The target is an acetyltransferase (GNAT) family protein from Chitinimonas.

Target sequence: MSIRLERIISPSAAQLAELYAVCSQAPNYWQLTEGKLLPGKAAIAGWFDGSELPVGRKPDDQQIYGVRLGAELIGMVMALRGWRYPEQTMIGLLLLSERWQGKGLGRAVYEAIEGIIRSWPGMRVVRIGIIASNTPAFPFWHRMGFRETGERRRDLSFLADTILLEKPL

Starting minibinder sequence: MRVNWEELPEEDKRALERLIRELEENGKPELADLLRRVLSGKASYSIMFALTPEEEKLMSVAFEILDRYVRRKLAAAAR

Folding the sequences together gives this model.
């Protein structure tokens, strides 16, 4: 049985509850990045309303997928196409519930979203940000072919600087 | 992180208001609108990280002021 990415555009209340449940099943991620248990339901709904769109991006540029294994929602992926430049996509979140981590599924999810990104005309680079306190994430992203750009950013909502990495396509 | 406008020094508020006017007058109303969203707390400060280097140069005053704001908030939280 393999994972499947399911695009979410205008989530129902039930879909938002499902996303909230998946986020609650990955407490280490939120603890290491924000020092909290998980985002609130309002914050999750806010991922879909366009309030965080950068200059020149349209709602459809913010692509959000649920990760399915059979009927179970086991994770999610957020990708913003045209981040900074038209040929770049930022993966803002790739999250699996903890019971599904360590089983090769992270690579399967990344390969699936990379395939989608490659299907978008003119894409040349994928970008990510790793919060420096989230030390366990670096080996995974290095294995996916990402390398540090040298750029760091600070957002007070996170415990540490965001380290920018990229992968040429 | 969301910016609280009321916490900014008056000098910084005036500089940000001047920057917004300059952006509008120089044909960059979308940057002015983005800055308004950040300063009002409607959007996270982190959306400014999506700006290109050219756009960052136009916004340099905003980055300087908001970097100081972030550093002050971190110092206060550590207390």
């Amino acid at each position: 049985m393999s994972i499947r990415l399911e695009r979410i555009i205008s989530p129902s209340a039930a879909q938002l509850a499902e996303l909230y449940a998946v986020c609650s099943q990955a407490p280490n991620y939120w603890q290491l990045t924000e020092g909290k248990l998980l985002p609130g339901k309002a914050a999750i709904a806010g991922w879909f309303d366009g309030s965080e769109l950068p200059v020149g991006r349209k709602p459809d540029d913010q692509q959000i997928y649920g990760v399915r294994l059979g009927a179970e929602l086991i994770g999610m992926v957020m990708a913003l196409r045209g981040w900074r430049y038209p040929e770049q996509t930022m993966i803002g979140l790739l999250l699996l519930s903890e019971r599904w981590q360590g089983k090769g599924l992270g690579r399967a999810v990344y390969e699936a979203i990379e395939g989608i990104i490659r299907s978008w005309p003119g894409m040349r680079v994928v970008r990510i940000g790793i919060i420096a306190s989230n030390t366990p994430a670096f080996p995974f992203w290095h294995r996916m072919g990402f390398r540090e750009t040298g750029e760091r950013r600070r957002d007070l909502s996170f415990l540490a600087d965001t380290i920018l990495l990229e992968k040429p396509l | 992180m969301r910016v609280n406008w009321e916490e900014l020094p008056e000098e910084d508020k005036r500089a940000l208001e001047r920057l917004i006017r300059e952006l509008e007058e120089n044909g960059k109303p979308e940057l002015a609108d983005l800055l308004r969203r950040v300063l009002s707390g409607k959007a996270s400060y982190s959306i400014m990280f999506a700006l290109t280097p050219e756009e960052e140069k136009l916004m340099s005053v905003a980055f300087e002021i908001l970097d100081r704001y972030v550093r002050r908030k971190l110092a206060a939280a550590a207390r």

All structures and binding outcomes here are computed rather than measured.

Is binding preserved, improved, or reduced following the binder mutations Ala43Lys and Glu56Asn? Ala43, in a loop, grazes target Ser51 and Glu52, while Glu56, in helix 4, forms a salt bridge with target Arg153. Reduced, by prediction. Lys43 hydrogen-bonds to the backbone of target Gly50 and Leu53, but the pose shifts and neutral Asn56 loses the bridge, either of which may outweigh that gain. The parent sequence, meaning the best design so far, stays unchanged.

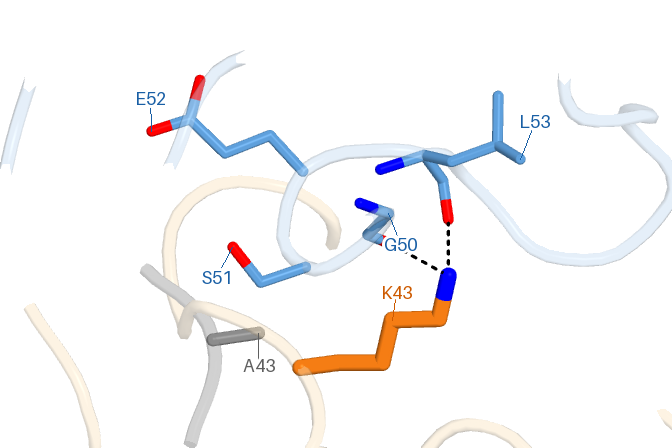
Ala43Lys near target Gly50 through Leu53, with the old side chain gray, the new one orange and target residues blue. These views use one predicted model apiece and draw its polar contacts as dashes; the discussion ignores those that don't recur across predictions.

I need a binder at least as good as the parent sequence. Does the Ile47Ser, Phe49Tyr, Leu51Tyr variant clear that bar? Binder Ile47 rests against target Glu52, and binder Phe49 against target Arg153 and Arg154; the backbones at binder positions 49 and 51 hydrogen-bond to target Arg84. No, it is predicted to fall far short. No reliable pose emerges, so the contacts cannot say which mutation is responsible.

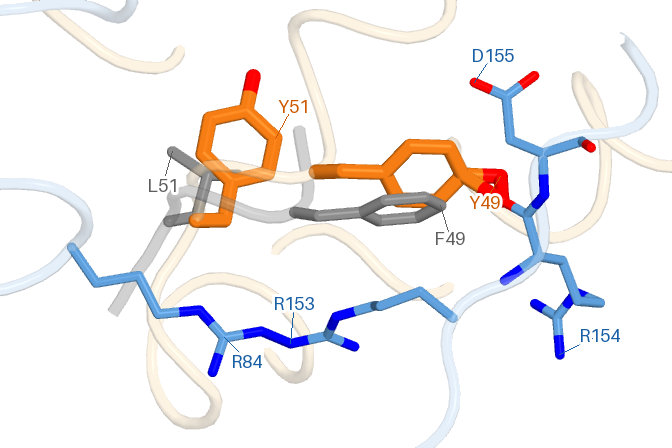
Phe49Tyr and Leu51Tyr with target Arg84, Arg153, Arg154 and Asp155.

Is binding preserved in the Leu34Lys, Glu56Ser variant? Binder Leu34, in helix 2, lies against target Val55, and binder Glu56 pairs with target Arg153. No, predicted binding drops sharply, and the binder's placement becomes uncertain. Putting a charge against valine and removing an acid beside arginine could both contribute.

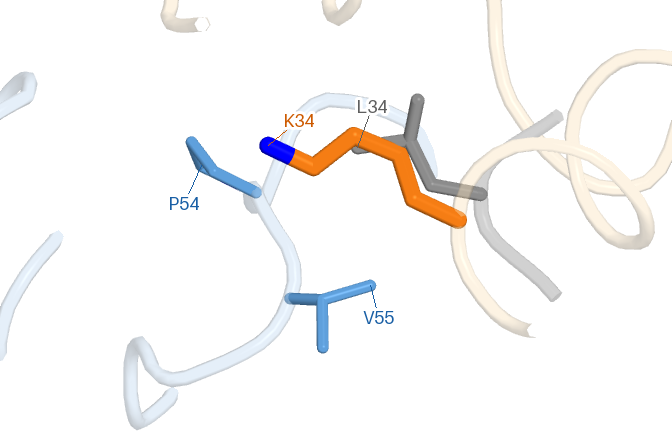
Leu34Lys beside target Pro54 and Val55.

Do Arg37Asn, Phe49Trp and Phe63Ala preserve, improve, or reduce binding? Binder Arg37 hydrogen-bonds to the backbone of target Ser51 and Leu53, and both phenylalanines meet target Arg153, Phe63 only lightly. They reduce modelled binding. Trp49 reaches target Thr162 and Leu164 but leaves Arg154, while Asn37 and Ala63 make no lasting contact. Asparagine may be too short to replace arginine, though this step does not isolate it.

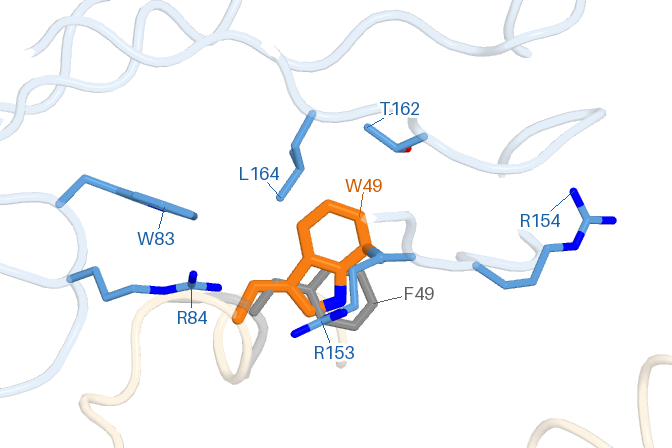
Phe49Trp among target Arg84, Arg153, Arg154, Thr162 and Leu164.

Does the Leu34Phe, Tyr45Arg variant measure up to the parent sequence? Binder Leu34 touches target Val55, and binder Tyr45, in helix 3, just brushes target Arg154. Yes, and it is predicted to surpass it. Phe34 covers both target Pro54 and Val55, and Arg45 forms a salt bridge with target Asp155. Broader hydrophobic contact, the charge pair, or both may help. Both mutations are carried forward.

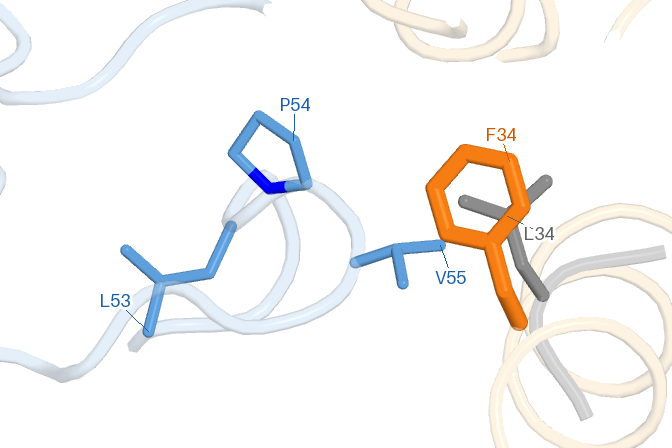
Leu34Phe with target Leu53, Pro54 and Val55.

Is binding preserved with Arg37Gln and Glu54Ala? In the new parent sequence, Arg37 hydrogen-bonds to the backbone of target Leu53, and binder Glu54 skims target Tyr85. No, it is predicted to be far weaker, with no dependable pose. Losing arginine's long reach to the backbone would fit both this result and the earlier one with asparagine, although neither mutation was made alone.

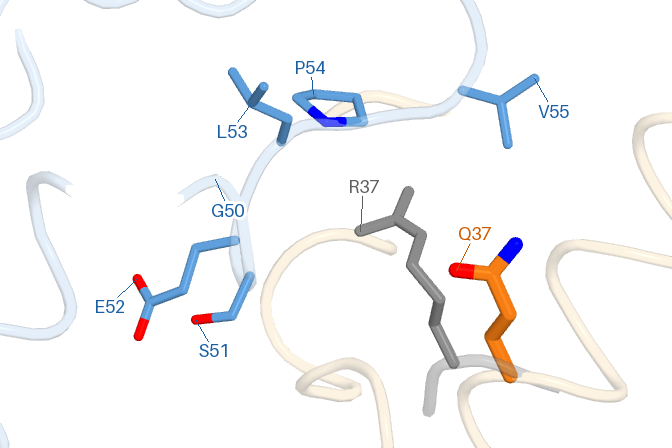
Arg37Gln alongside target Gly50 through Val55.

Is binding preserved, improved, or reduced following Ala43Tyr and Ser46Tyr? These small binder residues lightly touch target Ser51 and Asp155, respectively. Greatly reduced, in the prediction. The binder cannot be placed with confidence; perhaps two aromatic rings need more room than this part of the interface offers.

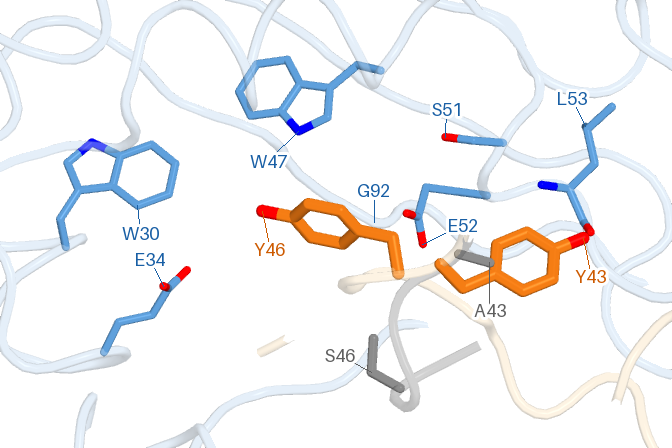
Ser46Tyr and Ala43Tyr overlaid on the parent pose, with target residues including Trp30, Glu34, Trp47 and Glu52.

Is a binder carrying Phe34Tyr, Ile47Ala and Thr52Pro at least as good as the parent sequence? Phe34 covers target Pro54 and Val55, Ile47 meets target Glu52, and the loop residue Thr52 lies against target Arg84 and Tyr85. No, its computed binding falls far short. Pro52 keeps those neighbours, but Tyr34 loses target Pro54, Ala47 makes only glancing contact, and binder Arg37 loses its hydrogen bond. A polar hydroxyl near a hydrophobic patch or a smaller side chain at 47 might loosen the hold on this target loop.

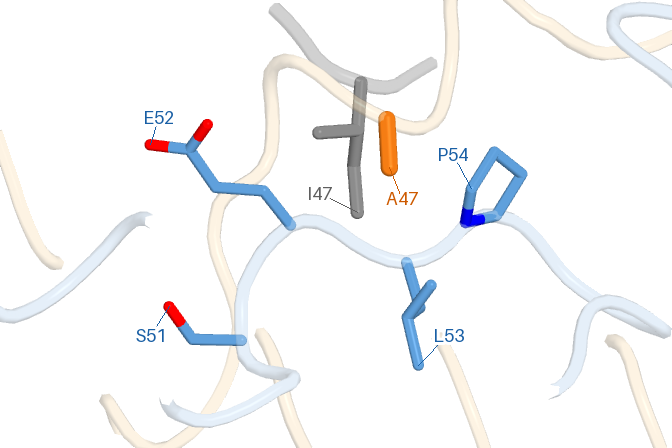
Ile47Ala near target Ser51 through Pro54.

Does binding survive Met1His and Ala50Tyr? Binder Met1 hardly reaches target Ser157, whereas binder Ala50 nestles against target Pro54 and Trp83. No, predicted binding is much reduced, leaving no trustworthy pose. A reasonable guess is that tyrosine overfills a space suited to a methyl group, though His1 may share the blame.

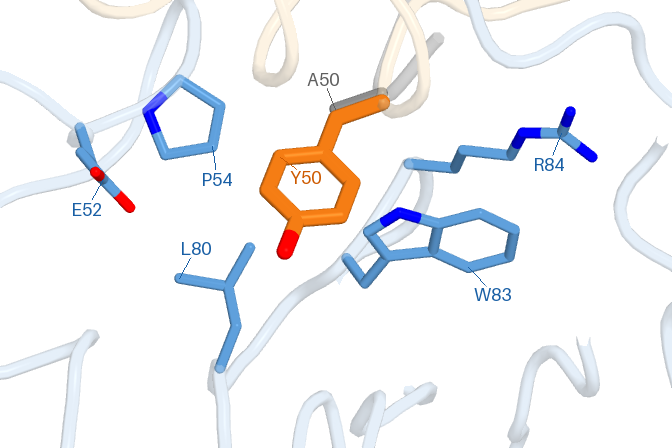
Ala50Tyr with target Glu52, Pro54, Leu80, Trp83 and Arg84.

Does binding hold, rise, or fall following Ala43Gly, Arg72Glu and Leu74Glu? On the binder, Ala43 grazes target Ser51, Arg72 has no regular partner, and Leu74 leans on target Leu156. It is predicted to fall steeply, and the pose is unresolved. Glutamate may be a poor neighbour for leucine, and glycine may make the loop too flexible.

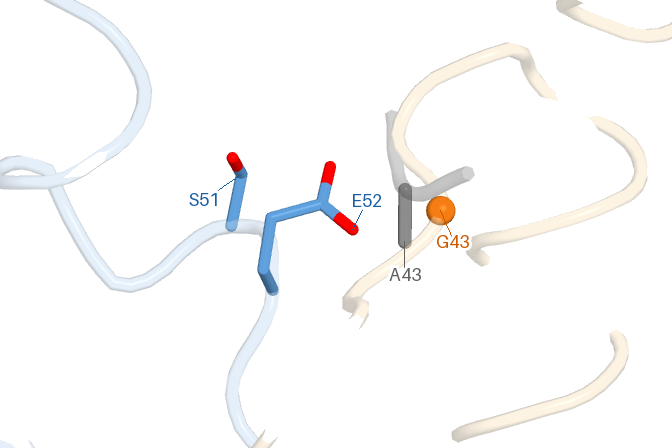
Ala43Gly overlaid on the parent pose, beside target Ser51 and Glu52.

Does the Lys42Ile, Ala43Pro variant clear the bar set by the parent sequence? Both original loop residues only brush target Ser51. No, it misses by a wide predicted margin, with no convincing pose. Such faint contacts do not explain the loss, though proline could distort the binder's loop.

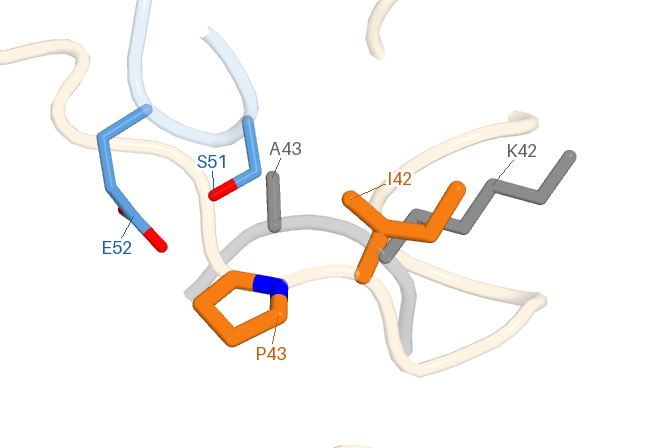
Ala43Pro and Lys42Ile overlaid on the parent pose, near target Ser51 and Glu52.

Is binding preserved with just Ile47Ala and Thr52Pro? As before, binder Ile47 meets target Glu52, and binder Thr52 meets target Arg84 and Tyr85. Yes, predicted binding is essentially preserved. Both replacements keep those partners, and new hydrogen bonds from binder Ser44 and Ser46 to target Glu52 may offset losses elsewhere. Only Phe34Tyr separates this step from the earlier triple mutant, implicating the hydroxyl in that large drop, at least in this background. The parent sequence is retained.

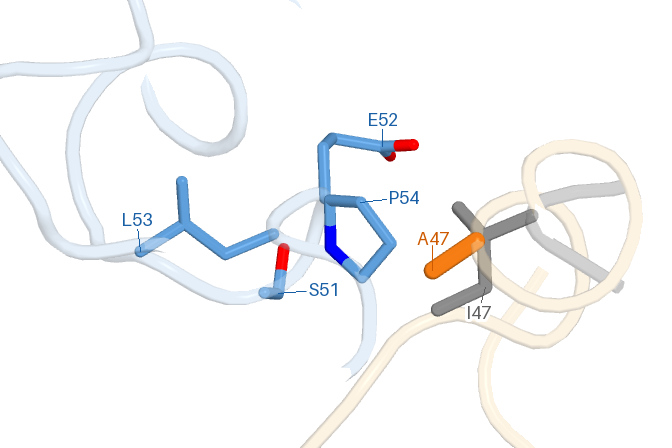
Ile47Ala with target Ser51, Glu52, Leu53 and Pro54.

Is binding preserved, improved, or reduced following Lys28Arg, Thr52Lys and Lys57Glu? Of these binder residues, only Thr52 consistently touches the target, at Arg84 and Tyr85. Improved, by prediction. Lys52 keeps the same neighbours, while Arg28 and Glu57 gain no stable ones, so the contacts leave the improvement unexplained. All three mutations enter the parent sequence.

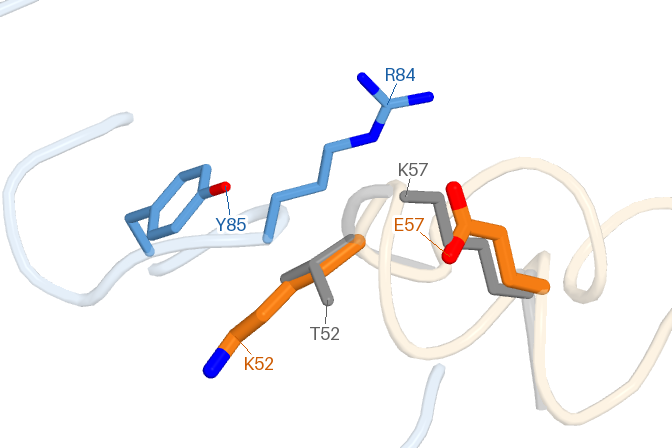
Thr52Lys and Lys57Glu with target Arg84 and Tyr85.

Does the Leu31Tyr, Phe49Lys variant at least match that parent? Binder Leu31 touches target Val55, and binder Phe49 lies across target Arg153, Arg154 and Asp155. No, its modelled binding falls short. Tyr31 keeps its partner, and Lys49 gains a salt bridge to target Asp155 and a hydrogen bond to Thr162, but leaves Arg154. These polar bonds may not repay the loss of the ring, although Tyr31 could also carry a cost.

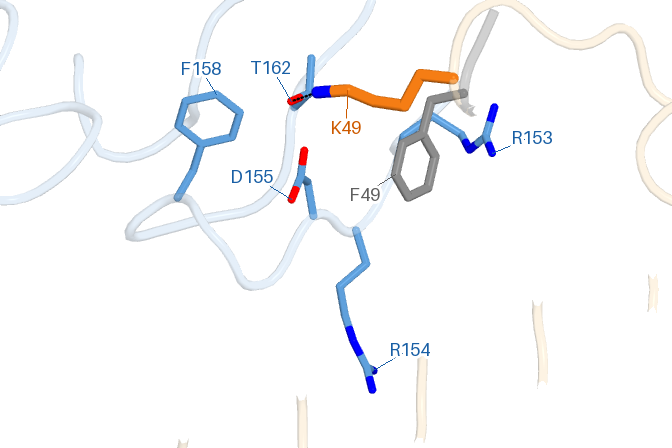
Phe49Lys among target Arg153, Arg154, Asp155, Phe158 and Thr162.

Is binding preserved in the Ser44Thr, Arg45Tyr variant? Binder Ser44 shares a backbone hydrogen bond with target Ser51, and binder Arg45 pairs with target Asp155. Preserved and improved, according to the prediction. Thr44 both touches and hydrogen-bonds to target Glu52, Tyr45 settles against target Leu156, and binder Ser46 bonds to target Ser157. Together these may outweigh losing the salt bridge and binder Phe34's contact with target Pro54. Both mutations are kept.

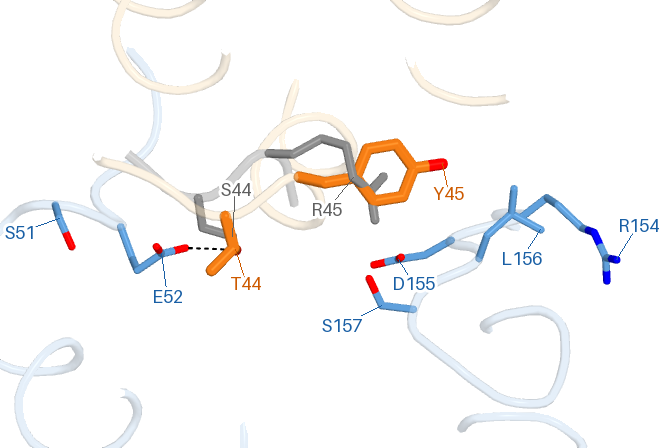
Arg45Tyr and Ser44Thr with target Ser51, Glu52, Asp155, Leu156 and Ser157.

This is the best design overall, predicted to bind far better than the start and with a confidently modelled interface. It carries Lys28Arg, Leu34Phe, Ser44Thr, Thr52Lys and Lys57Glu, with position 45 back to tyrosine.

Final sequence: MRVNWEELPEEDKRALERLIRELEENGRPELADFLRRVLSGKATYSIMFALKPEEEELMSVAFEILDRYVRRKLAAAAR

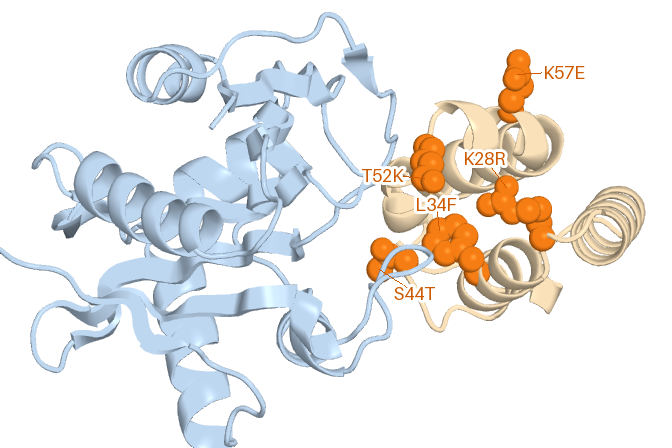
The whole final complex, with the target pale blue, the binder pale orange and side chains that differ from the start as orange spheres.

The predictions favor a binder that engages three stretches of this target. Along target Ser51 to Val55, they favor hydrophobic binder residues Leu31 and Phe34, a long hydrogen-bond donor in Arg37, and Thr44 beside target Glu52. Around target Trp83 to Tyr85, the binder offers a small Ala50 and backbone hydrogen bonds from positions 49 and 51. Along target Arg153 to Ser157, the favored binder residues are aromatic Phe49, acidic Glu56 and small, polar Ser46, with Tyr45 and Leu74 against target Leu156. Binder positions 47 and 52 appear more tolerant of change.

The predictions disfavor tyrosine or lysine at binder position 34, shorter side chains at 37, bulk at 46 or 50, acid at 74, and the replacements tried for Ala43, Phe49 and Glu56. Because the mutations came in groups, most of these preferences remain inferences.